# Fitting a helical minibinder to an Azospirillum DUF2793 protein

The surface covered by this binder mixes exposed hydrophobic side chains with negatively charged aspartates, spread across helices and loops. It belongs to a DUF2793 domain-containing protein from Azospirillum.

Target sequence: MTSFPLPPGFALDDIVALTLIAAEMARVRTAEQRPADGDAVYTDGDLAAAGGVYLLNAGASDLVRADYPPGKPCDLWPWANDQWKPKSPIRDAVRGCALGAFEISRRLRAGEPVEG

Starting minibinder, 88 residues: HYKNLSRGGLEKELKRVRDYKGRAGLHALIAKLYLARLKQKRAKSSSGEKRATLSAKISATKAKIASLEASYAYWDAEEKKVAALLGL

Predicted structure:
Amino acid sequence: MTSFPLPPGFALDDIVALTLIAAEMARVRTAEQRPADGDAVYTDGDLAAAGGVYLLNAGASDLVRADYPPGKPCDLWPWANDQWKPKSPIRDAVRGCALGAFEISRRLRAGEPVEG
Amino acid sequence: HYKNLSRGGLEKELKRVRDYKGRAGLHALIAKLYLARLKQKRAKSSSGEKRATLSAKISATKAKIASLEASYAYWDAEEKKVAALLGL
Repeated sequence: MTSFPLPPGFALDDIVALTLIAAEMARVRTAEQRPADGDAVYTDGDLAAAGGVYLLNAGASDLVRADYPPGKPCDLWPWANDQWKPKSPIRDAVRGCALGAFEISRRLRAGEPVEG
Repeated sequence: HYKNLSRGGLEKELKRVRDYKGRAGLHALIAKLYLARLKQKRAKSSSGEKRATLSAKISATKAKIASLEASYAYWDAEEKKVAALLGL
């Protein structure tokens, strides 16, 4: 919980969203036992692809979400079917952002410059 | 027939049609992104067996895209019919 003034233009819910993303990243690193150096194998952009699928699901209609229940991901999903675990739209968005953040982190560890 | 619906019925039908149009569009986008990744994998593969498997998936995915684009066009036309009856 923040105890200081929000930056200009920020809503409190913007901070909550960032906190949820950070918590999900921590959960993956610890509870799922996926340390950062293990991400090095995903050189084909699979972290970003998986994150993108979760984000698409988060923004999708109930009709589309019903097509992709747990264990039955779309073809763009890069990993085993049983790893696809959609939940609420907010939880899907949080996981999508966390996977995107891991793609960023992996590329930085590989020495890629931020600006290309 | 849409012509027999009340204004409230037409508004409900417009939402339903838009949902199906959106579903077809999103599935087509997903299939196109998958197609791009399949082509990248094929370009990197030197195994004749892997290349043949990827080529089969590419062909199947292209057919799926064509089918999804036809679906989108169908629902787009239905949307226009309902919107016209609502004066939109």

The binder lays its first helix along this surface, and its second helix adds a salt bridge. Each mutant is made from the working design, meaning the best so far, and compared with it. Substitutions always refer to the binder. All structures and binding outcomes here are computational estimates, and none has been measured.

## 1. H1→M + Y20→F + A77→S

Binder Y20 rests against target L63, while H1 and A77 make no lasting contact with the target. Together, the substitutions are predicted to be neutral. F20 still meets L63, which suggests that this contact does not need the tyrosine hydroxyl.

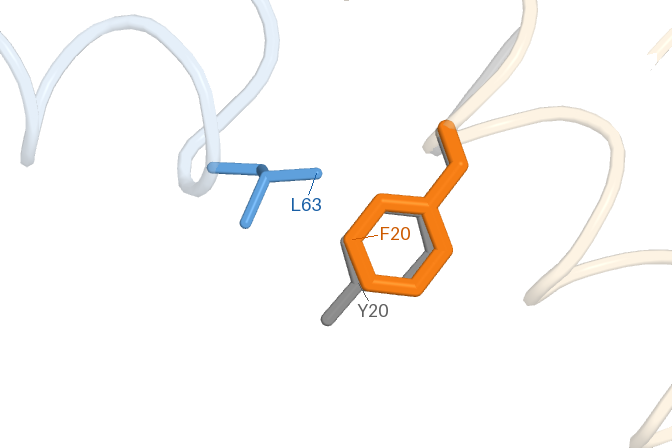
Y20→F beside target L63, with the old side chain in gray, the new one in orange and the target in blue. Throughout, dashed lines are the polar contacts of just the one model drawn; the description keeps to bonds found in a majority of the models.

## 2. R37→Q

On the first helix, R37 forms a salt bridge with target D46, hydrogen-bonds to the backbone of D44, and lies against A49 and L76. With glutamine there, the modelled interaction gets weaker. Q37 only grazes L76, and binder K44 loses its bridge to target D44. In this design, new packing by binder H27 and I30 apparently cannot make up for those losses.

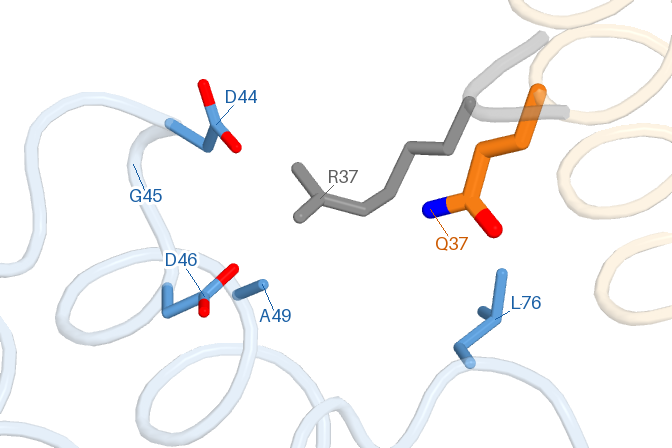
R37→Q with target D44, G45, D46, A49 and L76.

## 3. A66→V

A66 sits on the second helix and has no stable partner on the target. The predicted effect is neutral. Valine finds no partner either, so its extra bulk seems to add nothing to the interface.

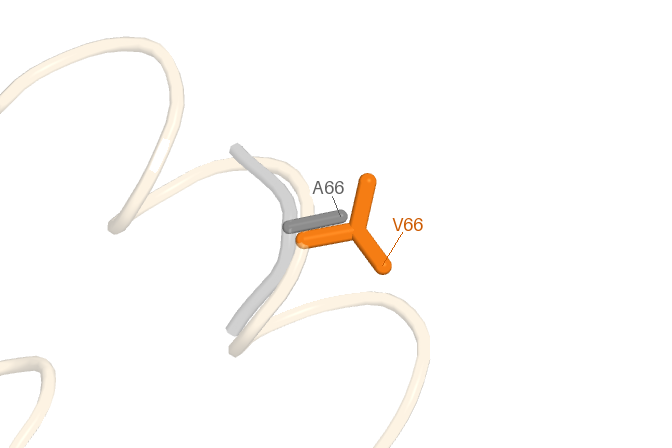
A66→V, with no target residue near enough to draw.

## 4. R23→F + L26→I + Y34→W

R23 lies across target L63 and V64 and pairs with D67. Binder L26 also touches V64, and Y34 leans on target D75 and L76. This mutant is predicted to be strongly deleterious, and it cannot be placed reliably on the target. Losing the arginine's charge is a plausible cause, but its effect cannot be separated from the other two substitutions.

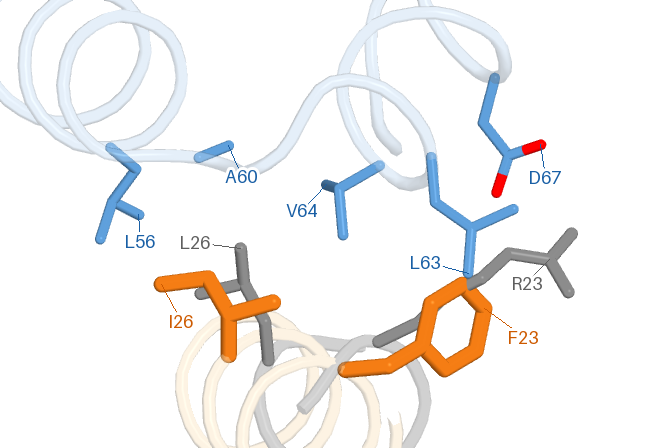
R23→F and L26→I with target L56, A60, L63, V64 and D67.

## 5. Y20→F + R37→F + K64→R

Y20 touches target L63, R37 reaches the region around target D46, and binder K64 forms a salt bridge with target D75. The predicted effect is negative. F20 keeps its contact, but neither F37 nor R64 engages the target, and the bridge from binder K44 disappears. Since Y20→F was tolerated in mutant 1, the lost polar contacts are the likelier explanation.

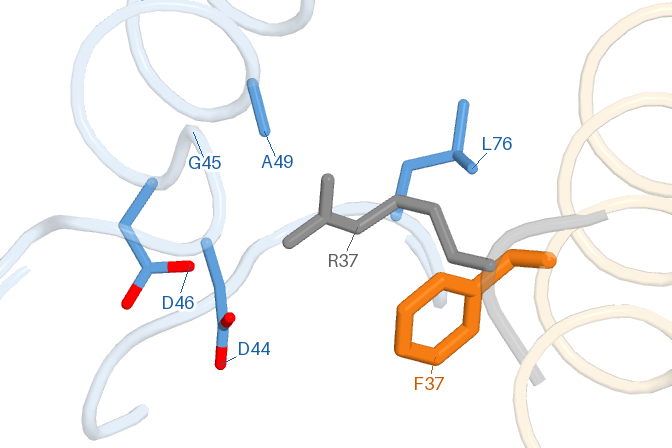
R37→F with target D44, G45, D46, A49 and L76.

## 6. D19→Y + R23→M + K44→N

D19 brushes target L63, while binder R23 and K44 pair with target D67 and D44, respectively. The modelled interaction gets much weaker, and no dependable binding pose emerges. Methionine and asparagine cannot form salt bridges, which may matter on such an acidic surface, though the bulky Y19 could also contribute.

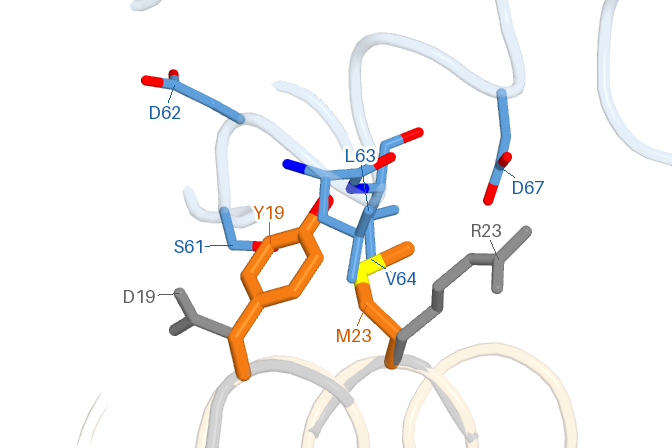
R23→M and D19→Y, laid onto the earlier design's pose, with target S61, D62, L63, V64 and D67.

## 7. R23→K + H27→R + I30→S

R23 contacts target L63, V64 and D67. One turn along, H27 hydrogen-bonds to target D67 and Y68, and beyond it I30 sits against target C74. The predicted effect is strongly negative. K23 preserves the arginine's contacts, but R27 and S30 only skim the surface. The middle of the helix probably fits less well without histidine's hydrogen bonds and isoleucine's hydrophobic bulk.

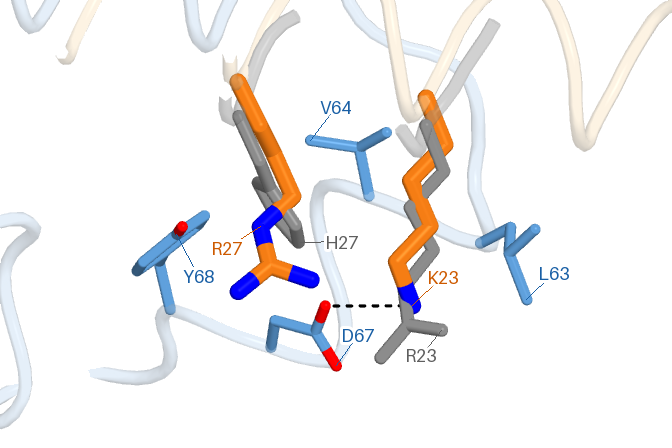
R23→K and H27→R with target L63, V64, D67 and Y68.

## 8. L26→Y

L26 packs against just one target residue, V64. Tyrosine is predicted to be beneficial, and this mutant becomes the working design. Y26 keeps V64 and also reaches target L56 and A60, while binder I30 picks up target L76. The larger ring appears to cover a hydrophobic patch that leucine only partly used.

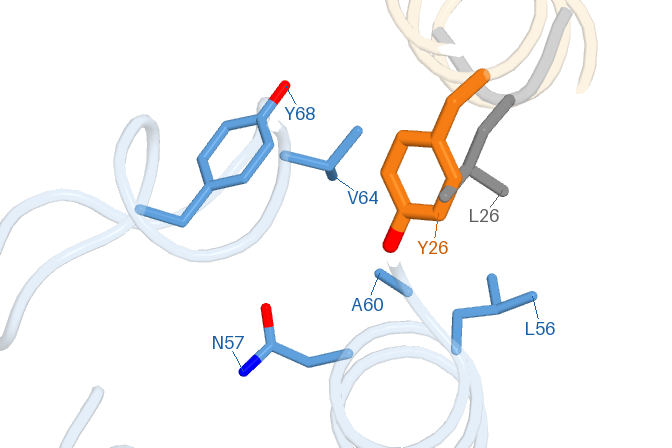
L26→Y with target L56, N57, A60, V64 and Y68.

## 9. Y26→I + Q40→K + A66→V

Y26 now spans target L56, A60 and V64, whereas Q40 and A66 have no steady partners. The combination weakens the modelled interaction. I26 hardly reaches L56 and V64, and binder I30 loses target L76. A short, branched side chain seems a poor replacement for the ring, although Q40→K is not tested separately.

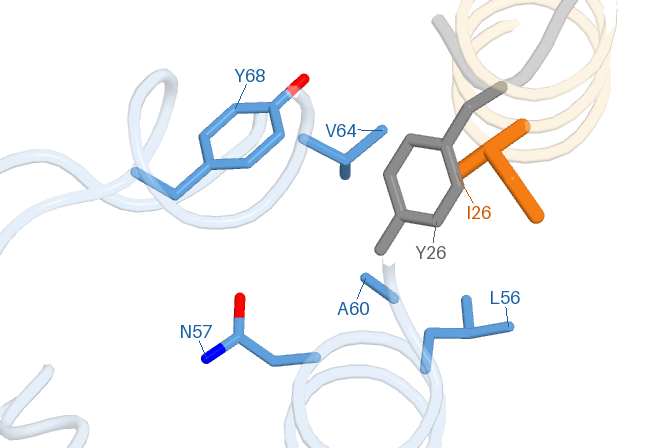
Y26→I with target L56, N57, A60, V64 and Y68.

## 10. A66→V

This substitution returns by itself, now in the design carrying Y26, where A66 still lies off the interface. The modelled interaction is essentially unchanged. V66 makes no lasting contact, so it is unlikely to explain the result of mutant 9.

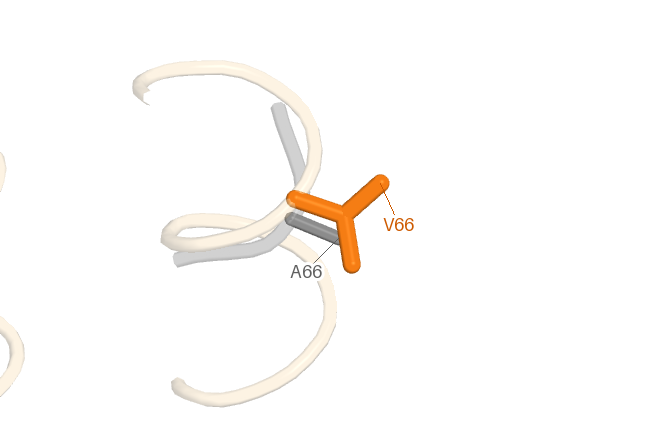
A66→V, with no target residue within drawing distance.

## 11. Y20→N + R23→K + K64→R

Y20 and R23 share target L63, and R23 also contacts V64 and D67. Binder K64 pairs with target D75. These substitutions are predicted to be deleterious. K23 holds its salt bridge but loses its packing, N20 leaves L63, and R64 only brushes D75. Keeping both positive charges seems insufficient when the fit around them loosens.

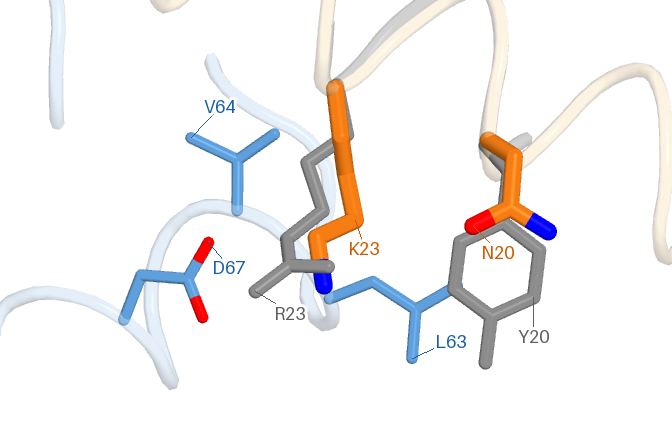
R23→K and Y20→N with target L63, V64 and D67.

## 12. Y20→R + R23→V + R37→L

Y20 covers target L63, and the two arginines bridge to target D67 and D46. Here the predicted effect is negative. V23 still touches target L63 and V64 but cannot pair with D67, and neither R20 nor L37 holds a contact. Lost charge pairing is a reasonable explanation, though no single substitution can be blamed.

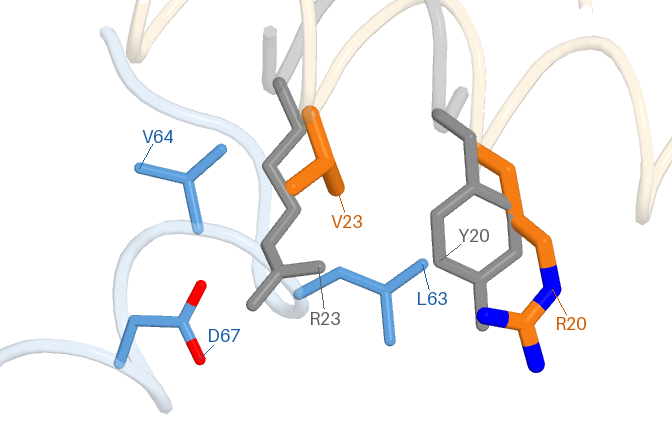
R23→V and Y20→R with target L63, V64 and D67.

## 13. Y20→E

Y20 meets target L63 at one end of the interface. Glutamate is predicted to be neutral, so tyrosine stays. E20 makes only glancing contact with L63, which suggests that the ring's packing here contributes little.

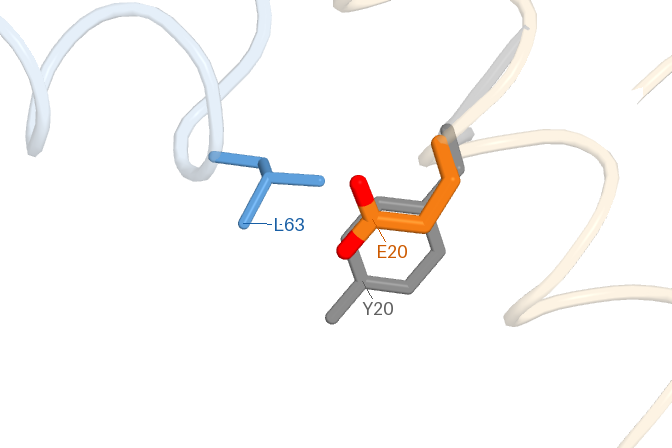
Y20→E beside target L63.

## 14. R23→I + Y26→K + R37→Q

R23 and R37 form salt bridges with target D67 and D46, and Y26 covers target L56, A60 and V64. The modelled interaction becomes far weaker, leaving no trustworthy pose to inspect. Removing both bridges while placing a charge over a hydrophobic patch may be more than the interface can absorb.

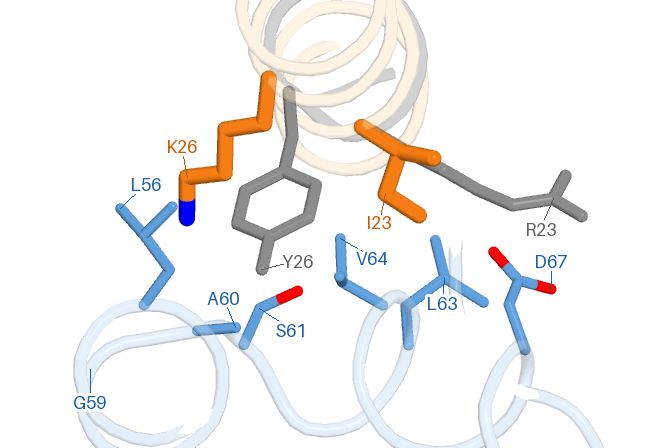
Y26→K and R23→I, laid onto the earlier design's pose, with target residues including L56, A60, L63, V64 and D67.

## 15. Y26→F + I30→N + Y34→F

Y26 lies on the patch around target V64, I30 touches target C74 and L76, and Y34 meets target D75 and L76. The mutant is predicted to be deleterious. Both phenylalanines retain the tyrosines' packing, and F26 adds target Y68, but N30 loses L76. That points toward the polar residue at 30, without ruling out a role for the missing hydroxyls.

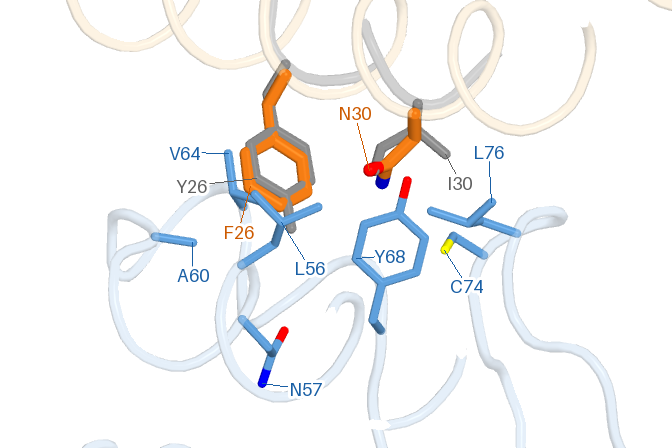
Y26→F and I30→N with target L56, N57, A60, V64, Y68, C74 and L76.

## 16. L33→M

L33 rests on target L76. Methionine leaves the modelled interaction about the same and is not carried forward. It touches the same residue, so either hydrophobic side chain seems adequate.

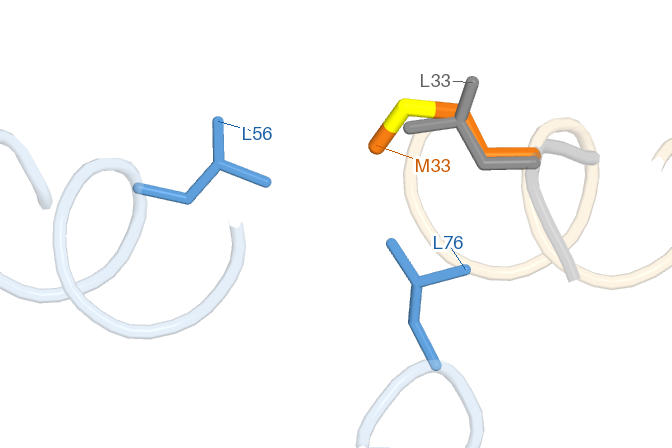
L33→M with target L56 and L76.

## 17. A28→L + R37→Q + S45→T

A28 on the first helix and S45 in a loop have no stable target contacts, while R37 engages target D44, D46, A49 and L76. The predicted effect is positive, and all three substitutions enter the working design.

L28 and T45 remain off the interface, and Q37 just grazes L76. Binder Y26 gains packing against target Y68, as does H27 against target D67, while Y34 loses L76. These shifts do not clearly explain the result. R37→Q alone was predicted to be deleterious in the starting design, so its effect may depend on Y26 or on the accompanying substitutions.

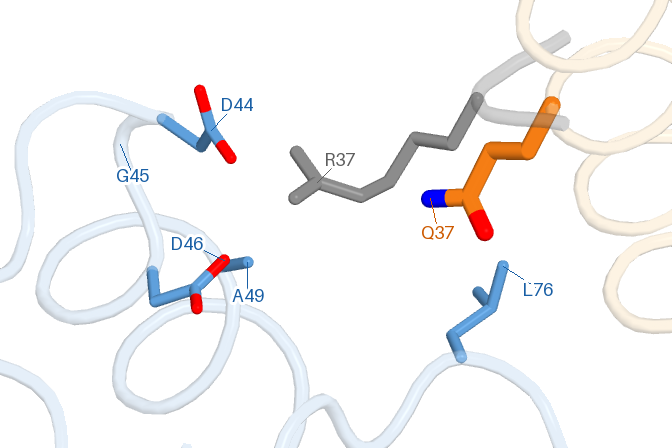
R37→Q with target D44, G45, D46, A49 and L76.

## 18. D19→E

D19 sits at the rim, in faint contact with target L63. The predicted effect is neutral, and the working design is kept. E19 touches L63 just as lightly, so lengthening the acidic side chain seems to offer nothing.

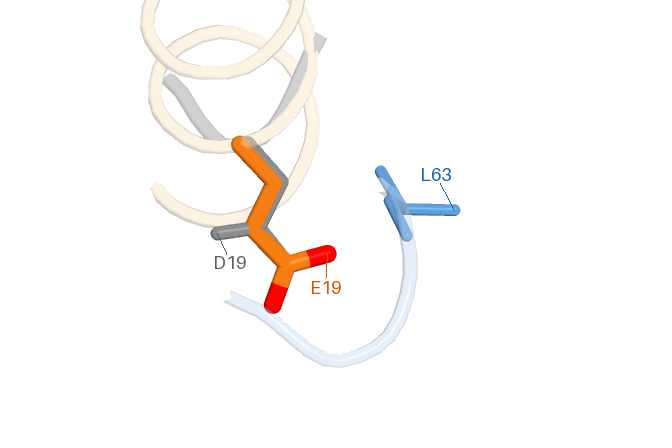
D19→E beside target L63.

## What this target wants from a binder

The best design overall is mutant 17, which carries L26→Y + A28→L + R37→Q + S45→T. Its modelled interaction is much stronger than that of the starting design, and its interface is predicted with confidence.

Final sequence: HYKNLSRGGLEKELKRVRDYKGRAGYHLLIAKLYLAQLKQKRAKTSSGEKRATLSAKISATKAKIASLEASYAYWDAEEKKVAALLGL

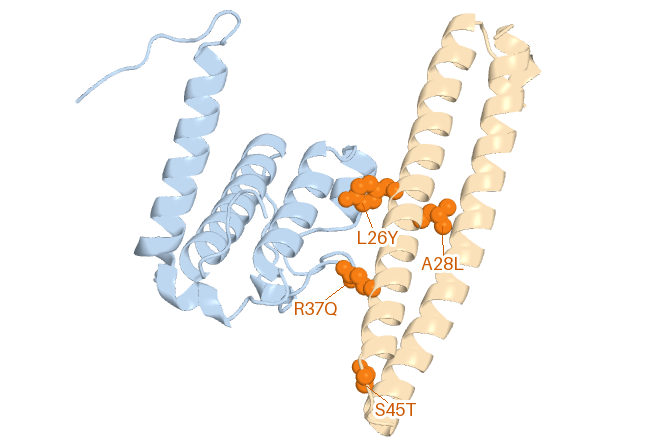
The final complex, with the target in pale blue, the binder in pale orange and the side chains that differ from the start as orange spheres.

The predictions favor an interface carried by binder positions 23, 26, 27 and 30, along one face of the first helix. The clearest evidence is for a large aromatic ring at 26, where tyrosine covers target L56, A60, V64 and Y68. Arginine suits 23, laying its hydrocarbon stem over target L63 and V64 while its charged tip pairs with D67. Histidine at 27 supplies hydrogen bonds to target D67 and Y68, and hydrophobic isoleucine at 30 covers target C74 and L76. These last three preferences are inferred from combined substitutions and are less certain.

Farther along, the favored design keeps leucine at 33 against target L76, with methionine also tolerated, and places binder Y34 and K64 against target D75. Positions 19, 20 and 66 each accept the single substitution tried. Position 37 depends on context, since the best design does without its original salt bridge.

The predictions argue against short branched or charged residues at 26, polar residues at 30, and giving up the hydrogen bonds at 27. They also counsel caution at 23, where every mutant that replaces the arginine is predicted to be deleterious.